Designing a minibinder for D,D-heptose 1,7-bisphosphate phosphatase

The target is D,D-heptose 1,7-bisphosphate phosphatase from Veillonellaceae.

Target sequence: MRKAAFFDRDGVLNIDSGYVGTTEQFCWLPGAKETLQRLTLLGYTNIVVTNQSGVARGYYTEEAVRQLHRWMCSEVARAGGNIAAVYYCPYLEGALIPAYNKKSDWRKPEPGMVLQACKDYDIDKTRSFLIGDSVRDIQCGQRAGVESYLFMGDNLYEFVNRILAERKKRGII

Starting binder sequence: VERLSEEEGKRIVLERAERKLRRILRASGVDDFELLDSDVVPDESNNDPLGRQRFFVFFFVRLPGGFVFFLFPLFAQQ

Co-folded model of the target and the binder:
């Protein structure tokens, strides 16, 4: 079984400027790429789990999100890290675009994206963790049985290093 | 290691990544998926000490709950 690091996208990897759907809108938070590179070297499978209701709201398209995520993963790869996969939910109940107007177990705080990734990659949840910037993210991780940490805008690299040190003291490697 | 043309390298890693994807989805019990797009790009920044050629294989997949973008970094030479 593999150990995973789960990340929210907006407010964790990139500045949350509201409905970030294109590469032109995407700005890396300080320490984000370095964190992913470090966790890759430590043997973590890095996985992104993100709500993207901007698709359902018509603010950007699935194609734009696909191109953004392709670019994001390529940027991390050029920095020496790896994002194994990006799971995203485009759905929103009550959306005006009928194709995206539905309830999904993948929309955080529901645990569907994390649970799917755990099956896909044979994840050991006890050696894994989730980082998010909202209560919704923490609830998602809790419902999935993954220890979760609230990032509050500090340097992500320093934050994750503190998590790793604390977990190591508990015998979690 | 044997150097391959870009076209040959892409074909090899794509075939390997497709098998990995099918294994992942089968092992997780997913029968209801749709492959929407794929791409293979060489890693131009690769500096492998063994001289192996690395490629990134992308799959964009629809699952019942949403979408997944899978990335497989693979060397053409095993």
């Amino acid at each position: 079984m593999r150990k995973a690091a789960f990340f929210d996208r907006d407010g964790v990897l990139n500045i949350d400027s509201g409905y970030v759907g294109t590469t032109e809108q995407f700005c890396w938070l300080p320490g984000a790429k370095e964190t992913l590179q470090r966790l890759t070297l430590l043997g973590y499978t890095n996985i992104v789990v993100t709500n993207q209701s901007g698709v359902a709201r018509g603010y950007y398209t699935e194609e734009a999100v696909r191109q953004l995520h392709r670019w994001m993963c390529s940027e991390v790869a050029r920095a020496g890290g790896n994002i194994a996969a990006v799971y995203y939910c485009p759905y929103l109940e009550g959306a005006l675009i009928p194709a995206y107007n539905k309830k999904s177990d993948w929309r955080k705080p529901e645990p569907g994206m994390v649970l799917q990734a755990c099956k896909d990659y044979d994840i050991d949840k006890t050696r894994s963790f989730l980082i998010g910037d909202s209560v919704r993210d923490i609830q998602c991780g809790q419902r999935a049985g993954v220890e979760s940490y609230l990032f509050m805008g500090d340097n992500l690299y320093e934050f994750v290093n503190r998590i790793l040190a604390e977990r190591k003291k508990r015998g979690i490697i | 290691v044997e150097r391959l043309s870009e076209e040959e390298g892409k074909r090899i890693v794509l075939e390997r990544a497709e098998r990995k994807l099918r294994r992942i989805l089968r092992a997780s019990g997913v029968d209801d998926f749709e492959l929407l797009d794929s791409d293979v790009v060489p890693d131009e920044s690769n500096n492998d000490p063994l001289g192996r050629q690395r490629f990134f294989v992308f799959f964009f997949v629809r699952l019942p709950g949403g979408f997944v973008f899978f990335l497989f970094p693979l060397f053409a030479q095993q």

Every effect comes from comparing predicted interfaces, so structures and outcomes alike are computed, not measured.

Problem. The template, meaning the best design so far, is initially the starting binder. Is changing its first-strand aspartate 39 to glutamate predicted to improve binding?

Solution. Yes, an improvement. Both residues lie against the target's Arg70 and form a salt bridge with it. Glutamate's extra methylene may let the charges meet at a more comfortable geometry. This variant becomes the template.

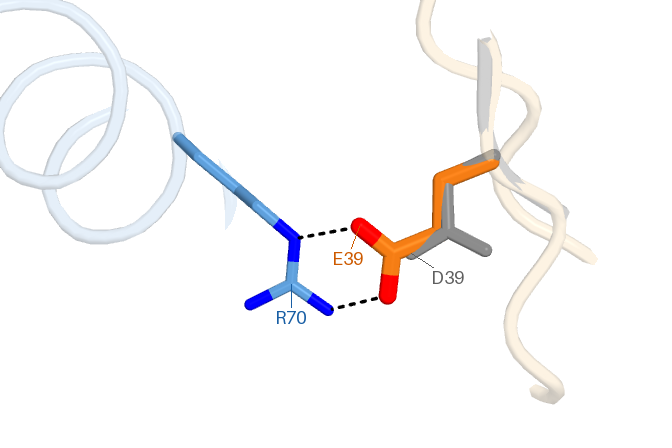
Aspartate 39 to glutamate beside target Arg70, with the old side chain gray, the new one orange and the target blue. Only one of the repeated predictions is pictured each time, with dashes for its possible hydrogen bonds; the text goes by what most predictions agree on, which may be fewer bonds.

Problem. What does changing the binder's loop glycine 65 to aspartate do to predicted affinity?

Solution. It lowers it. The backbone hydrogen bond to target Ser104 survives, and aspartate adds a salt bridge to Lys102 and contact with Trp106. These gains do not explain the decline, though shielding a carboxylate from water could be costly. Gly65 stays.

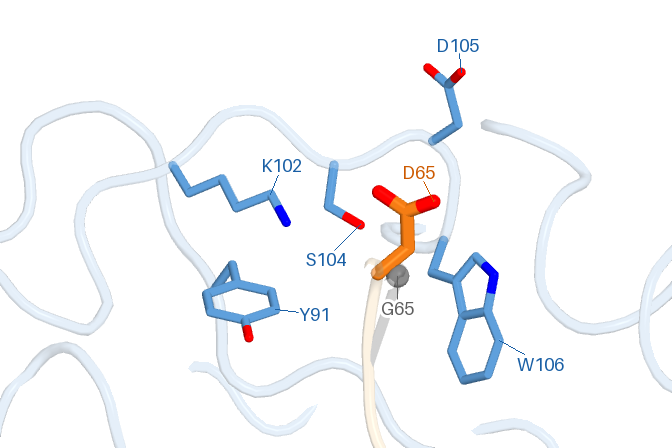
Glycine 65 to aspartate, with target Lys102, Ser104 and Trp106.

Problem. With the binder's loop serine 45 changed to glutamate, is modelled binding tightened or loosened?

Solution. Seemingly neither. Either residue only grazes the target's Arg78, and the added negative charge forms no salt bridge with it. The template keeps Ser45.

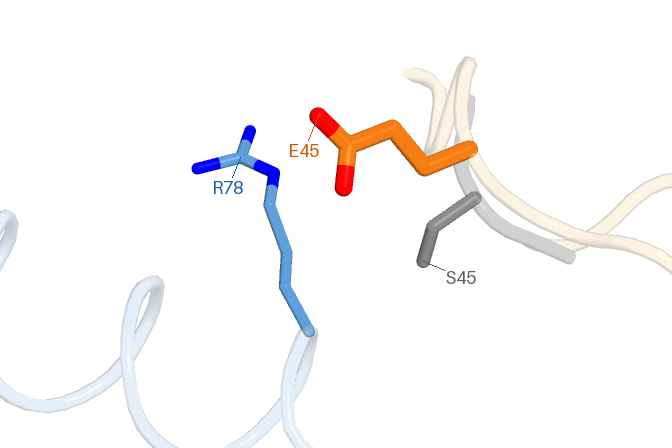
Serine 45 to glutamate, with target Arg78.

Problem. Does changing phenylalanine 67 to tryptophan, in the binder's third strand, improve on the template's predicted binding?

Solution. No, it is a large step backward. Both rings contact target Glu62, Tyr88 and Pro90, and the backbone still pairs with Tyr88. Elsewhere, binder Asp37 gains a salt bridge to target Arg70, while binder Pro64 loses its backbone hydrogen bond to target Lys102. The larger indole may displace the neighbouring loop. Phe67 stays.

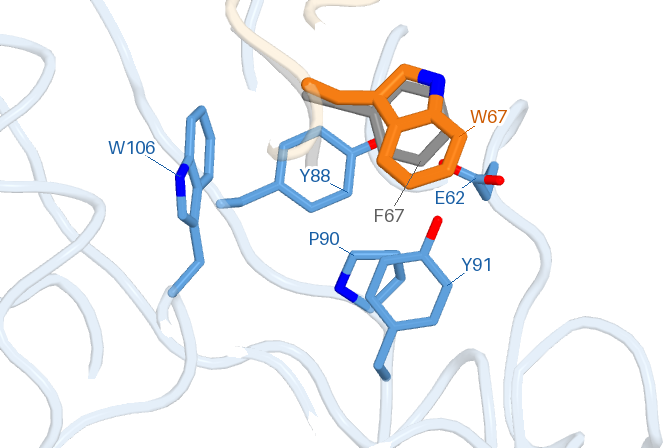
Phenylalanine 67 to tryptophan, with target Glu62, Tyr88 and Pro90.

Problem. How does computed affinity respond to changing phenylalanine 69 to asparagine in the same strand?

Solution. It holds steady. Asparagine gives up the ring's contacts with target Arg66, His69 and Arg70 but keeps the backbone hydrogen bond to Val86. Binder Phe58 now reaches target Cys73, which may compensate, or the lost contacts may simply matter little. The template is unchanged.

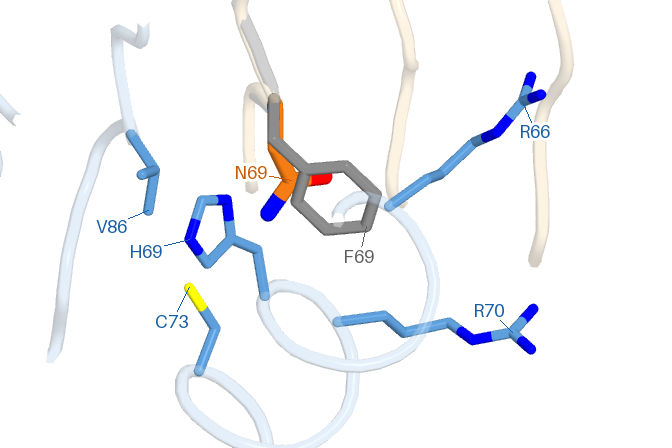
Phenylalanine 69 to asparagine, with target Arg66, His69, Arg70 and Val86.

Problem. Does changing the binder's third-strand glycine 66 to glutamate tighten or loosen predicted binding?

Solution. It loosens it greatly, by the look of it. Glycine lightly brushes target Tyr88, Pro90, Tyr91 and Trp106. The variant cannot be placed reliably on the target, so its contacts are unknown. Perhaps there is no room for a side chain, or the backbone needs glycine's flexibility. Gly66 stays.

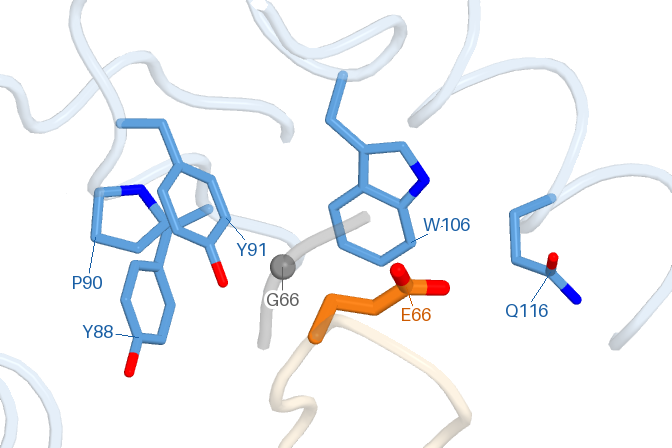
Glycine 66 to glutamate, with target Tyr88, Pro90, Tyr91 and Trp106.

Problem. Is the variant that changes binder glutamate 39 to methionine expected to bind better than the template?

Solution. No, it is a step backward. Methionine still rests against target Arg70 but cannot form the salt bridge, which suggests that charge matters here as well as reach. Glu39 stays.

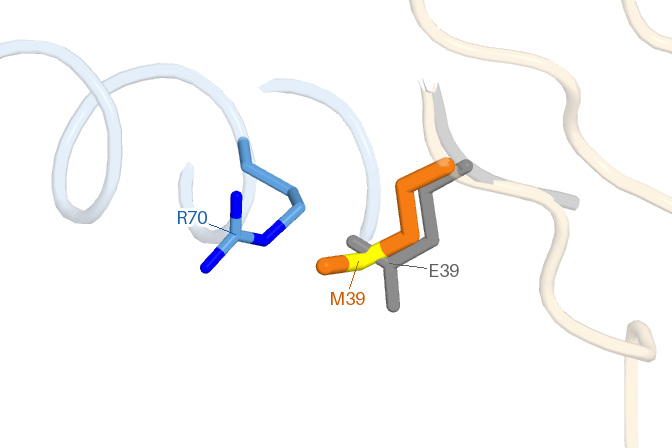
Glutamate 39 to methionine, with target Arg70.

Problem. What does changing arginine 62 to phenylalanine, in the binder's second strand, do to modelled affinity?

Solution. It lowers it sharply. A marginal contact with target Glu62 gives way to an equally marginal one with Tyr91, which explains little. However, binder Pro64 again loses its hydrogen bond to target Lys102, so the damage may come through the adjacent loop. Arg62 stays.

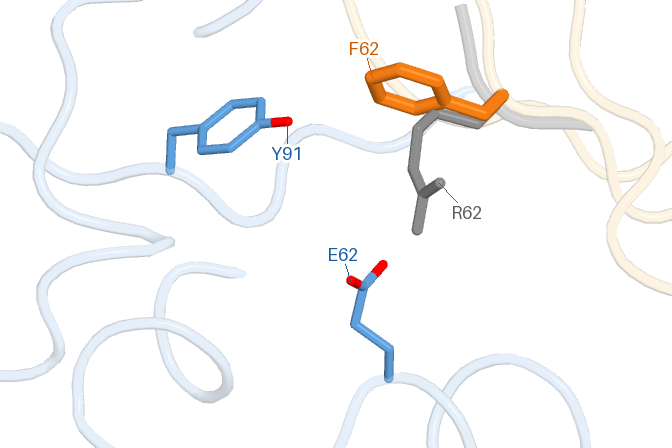
Arginine 62 to phenylalanine, with target Glu62 and Tyr91.

Problem. With the binder's third-strand leucine 71 changed to phenylalanine, is predicted binding tighter or looser?

Solution. Much tighter, it appears. Leucine offers only a backbone hydrogen bond to target Ala84. Phenylalanine keeps that bond and lays its ring against Cys73 and Ala77 on a target helix, while binder Phe56 gains contact with target Ser74. These small helix residues probably leave space that a broad nonpolar ring fills well. This variant becomes the template.

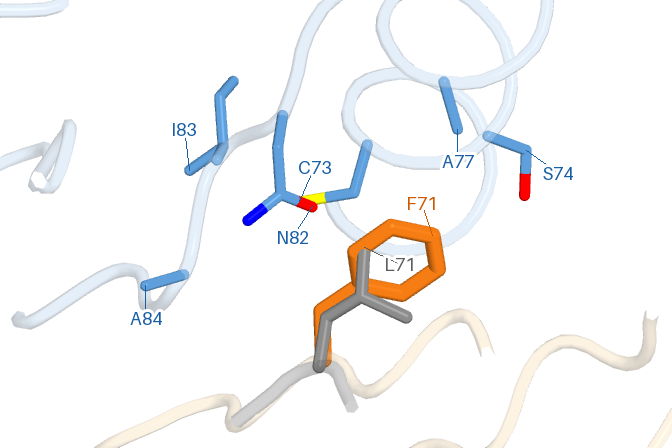
Leucine 71 to phenylalanine, with target Cys73, Ser74, Ala77 and Ala84.

Problem. Is changing binder phenylalanine 69 to tyrosine an improvement in computed binding?

Solution. No, it is on par. Tyrosine keeps contact with target Arg66 and the backbone bond to Val86, but leaves His69, Arg70 and Cys73. Once more, the side-chain contacts here seem dispensable. Phe69 stays.

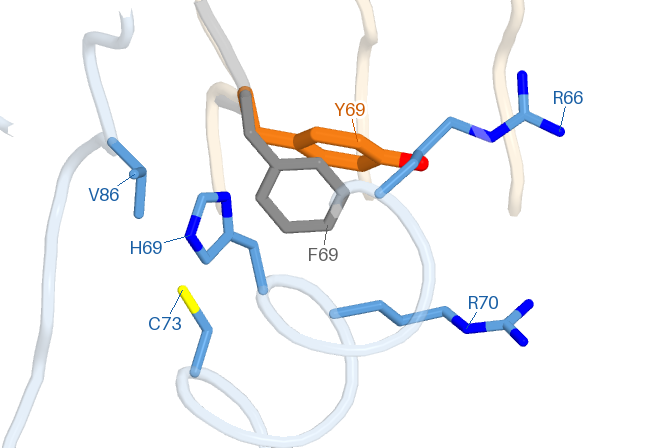
Phenylalanine 69 to tyrosine, with target Arg66, His69, Arg70 and Cys73.

Problem. What happens to predicted affinity on changing the binder's second-strand leucine 63 to tyrosine?

Solution. It rises. Tyrosine preserves the contacts with target Trp106 and Gln116 and extends to Asp120, forming a hydrogen bond. Binder Ser28 loses its own bond to Asp120 and its contacts with that residue and target Lys119, gaining a backbone hydrogen bond to Gln116 instead. A ring tipped with a hydroxyl plausibly suits this partly aromatic, partly polar patch. This variant becomes the template.

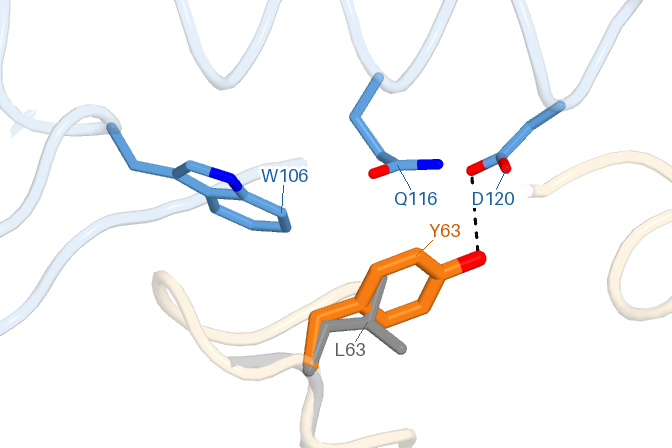
Leucine 63 to tyrosine, with target Trp106, Gln116 and Asp120.

Problem. Does changing binder phenylalanine 69 to glutamate tighten or loosen modelled binding?

Solution. Apparently neither. Glutamate keeps the backbone bond to target Val86 and forms a salt bridge with Arg70, as binder Asp37 now does too. Contacts with target Arg66, His69 and Cys73 disappear. The exchange brings no net benefit, and Phe69 stays.

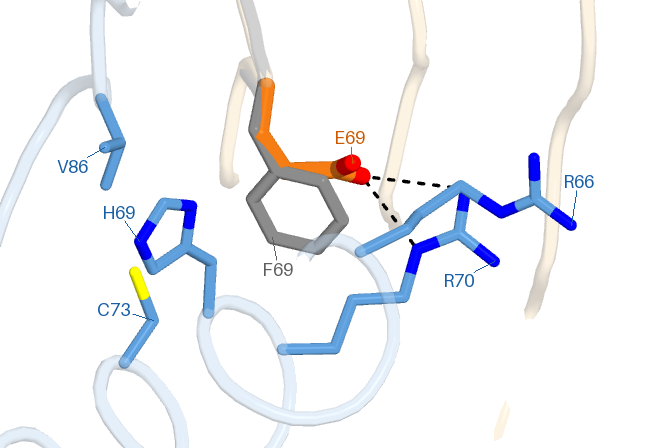
Phenylalanine 69 to glutamate, with target Arg66, Arg70 and Val86.

Problem. Is the variant changing valine 68 to isoleucine, in the binder's third strand, predicted to bind better than the template?

Solution. No, the two are level. Both branched side chains sit against target Tyr87 and Trp106, and the extra carbon finds no new partner. Val68 stays.

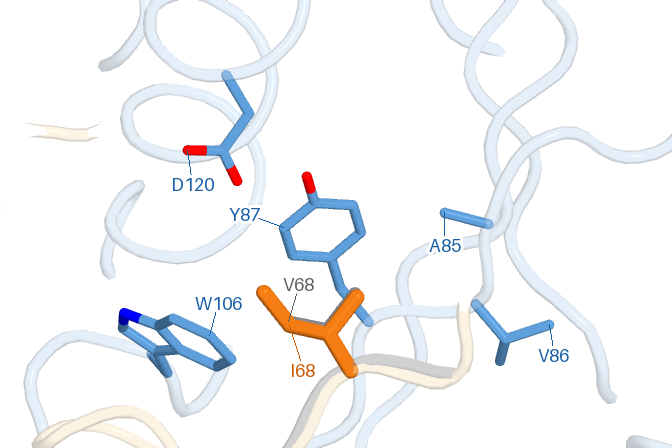
Valine 68 to isoleucine, with target Tyr87 and Trp106.

Problem. What does changing isoleucine 24 to leucine, in the binder's helix, do to computed affinity?

Solution. Nothing meaningful. Both isomers touch target Asp120 and Tyr121, so the position of the branch seems unimportant. Ile24 stays.

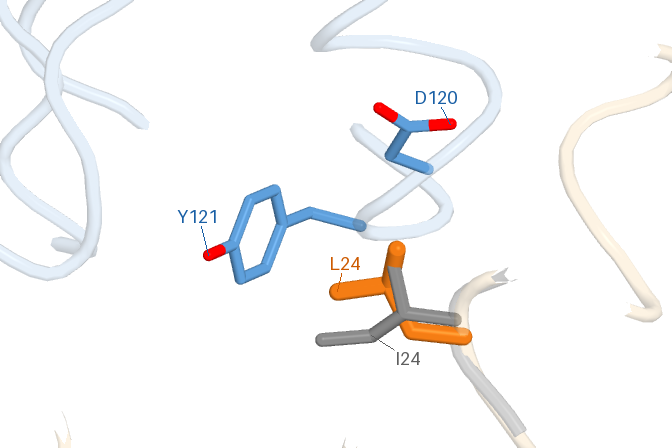
Isoleucine 24 to leucine, with target Asp120 and Tyr121.

Problem. With the binder's loop glycine 65 changed to proline, is predicted binding tightened or loosened?

Solution. Seemingly neither. Proline retains the backbone bond to target Ser104 and adds contact with Trp106. Its tolerance suggests that aspartate's earlier setback reflects that side chain's own chemistry more than a need for glycine. The template keeps Gly65.

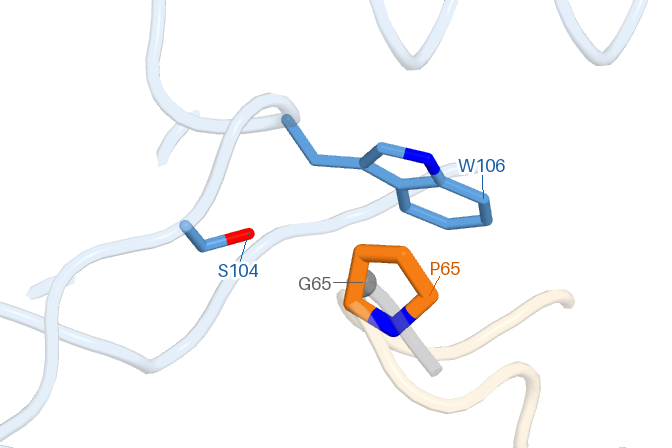
Glycine 65 to proline, with target Ser104 and Trp106.

Problem. Does changing binder valine 68 to tyrosine improve modelled binding?

Solution. No, it is a large step backward. Tyrosine still meets target Tyr87 and Trp106, but binder Ser28 loses its bond to target Gln116, and binder Tyr63 loses its close fit against target Asp120. New contacts from binder Asp37 to target Arg70 and from binder Phe69 to target Val86 do not compensate. Since isoleucine is tolerated, the larger ring probably crowds its neighbours. Val68 stays.

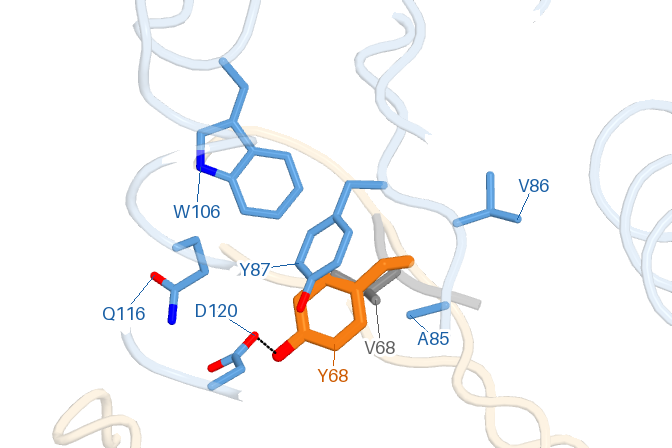
Valine 68 to tyrosine, with target Tyr87, Trp106, Gln116 and Asp120.

Problem. How does changing binder phenylalanine 69 to glutamine affect predicted affinity?

Solution. It holds steady. Glutamine touches target His69 and Arg70, hydrogen bonds to the backbone of His69 and keeps the main-chain pairing with Val86, but leaves Arg66 and Cys73. Binder Ser45 also gains a hydrogen bond to target Arg78. The Val86 pairing, shared by every residue tried here, may be what counts. Phe69 stays.

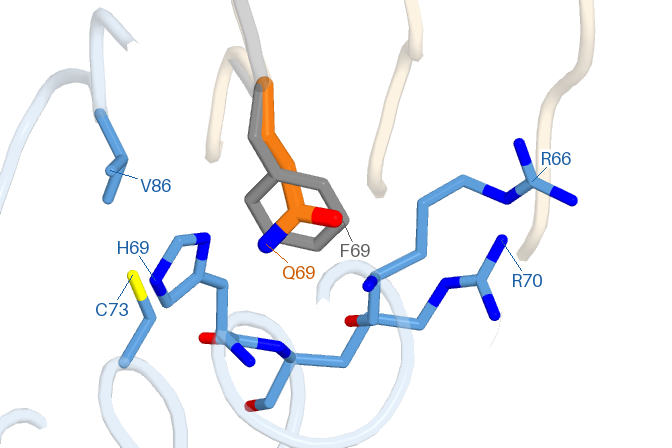
Phenylalanine 69 to glutamine, with target His69, Arg70 and Val86.

The best design overall carries aspartate 39 to glutamate, leucine 63 to tyrosine and leucine 71 to phenylalanine. It is predicted to bind far better than the starting binder, with a confidently modelled interface.

Final sequence: VERLSEEEGKRIVLERAERKLRRILRASGVDDFELLDSEVVPDESNNDPLGRQRFFVFFFVRYPGGFVFFFFPLFAQQ

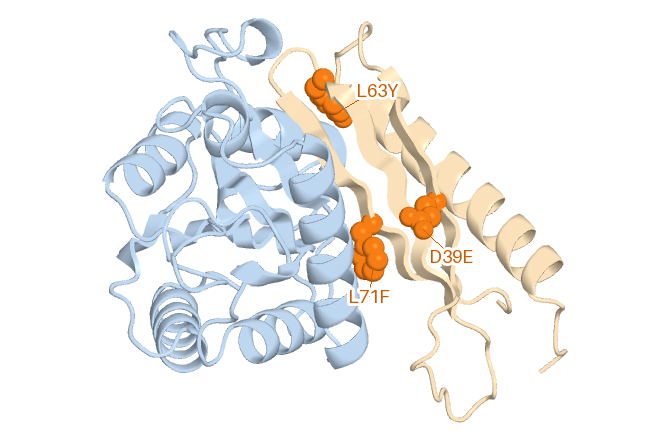
The final complex, with the target pale blue, the binder pale orange and the side chains that differ from the start as orange spheres.

The predictions favor a binder whose third strand pairs with the target's backbone, joining binder positions 67, 69 and 71 to target Tyr88, Val86 and Ala84. The largest gain comes from phenylalanine at 71, covering target Cys73 and Ala77. They also favor a long acidic side chain at 39 for target Arg70, and tyrosine at 63 to span target Trp106 and Asp120. Binder position 67 prefers phenylalanine to tryptophan, and 68 suits valine or isoleucine. Position 69 accepts varied chemistry, while the changes tried at 24 and 45 make little difference.

The predictions disfavor extra aromatic bulk at binder positions 67 and 68, acidic residues in place of Gly65 or Gly66, phenylalanine in place of Arg62, and loss of the charge at 39. An added salt bridge alone does not ensure a predicted gain, and two of the large setbacks coincide with losing the hydrogen bond from binder Pro64 to target Lys102, so that loop's fit appears worth preserving.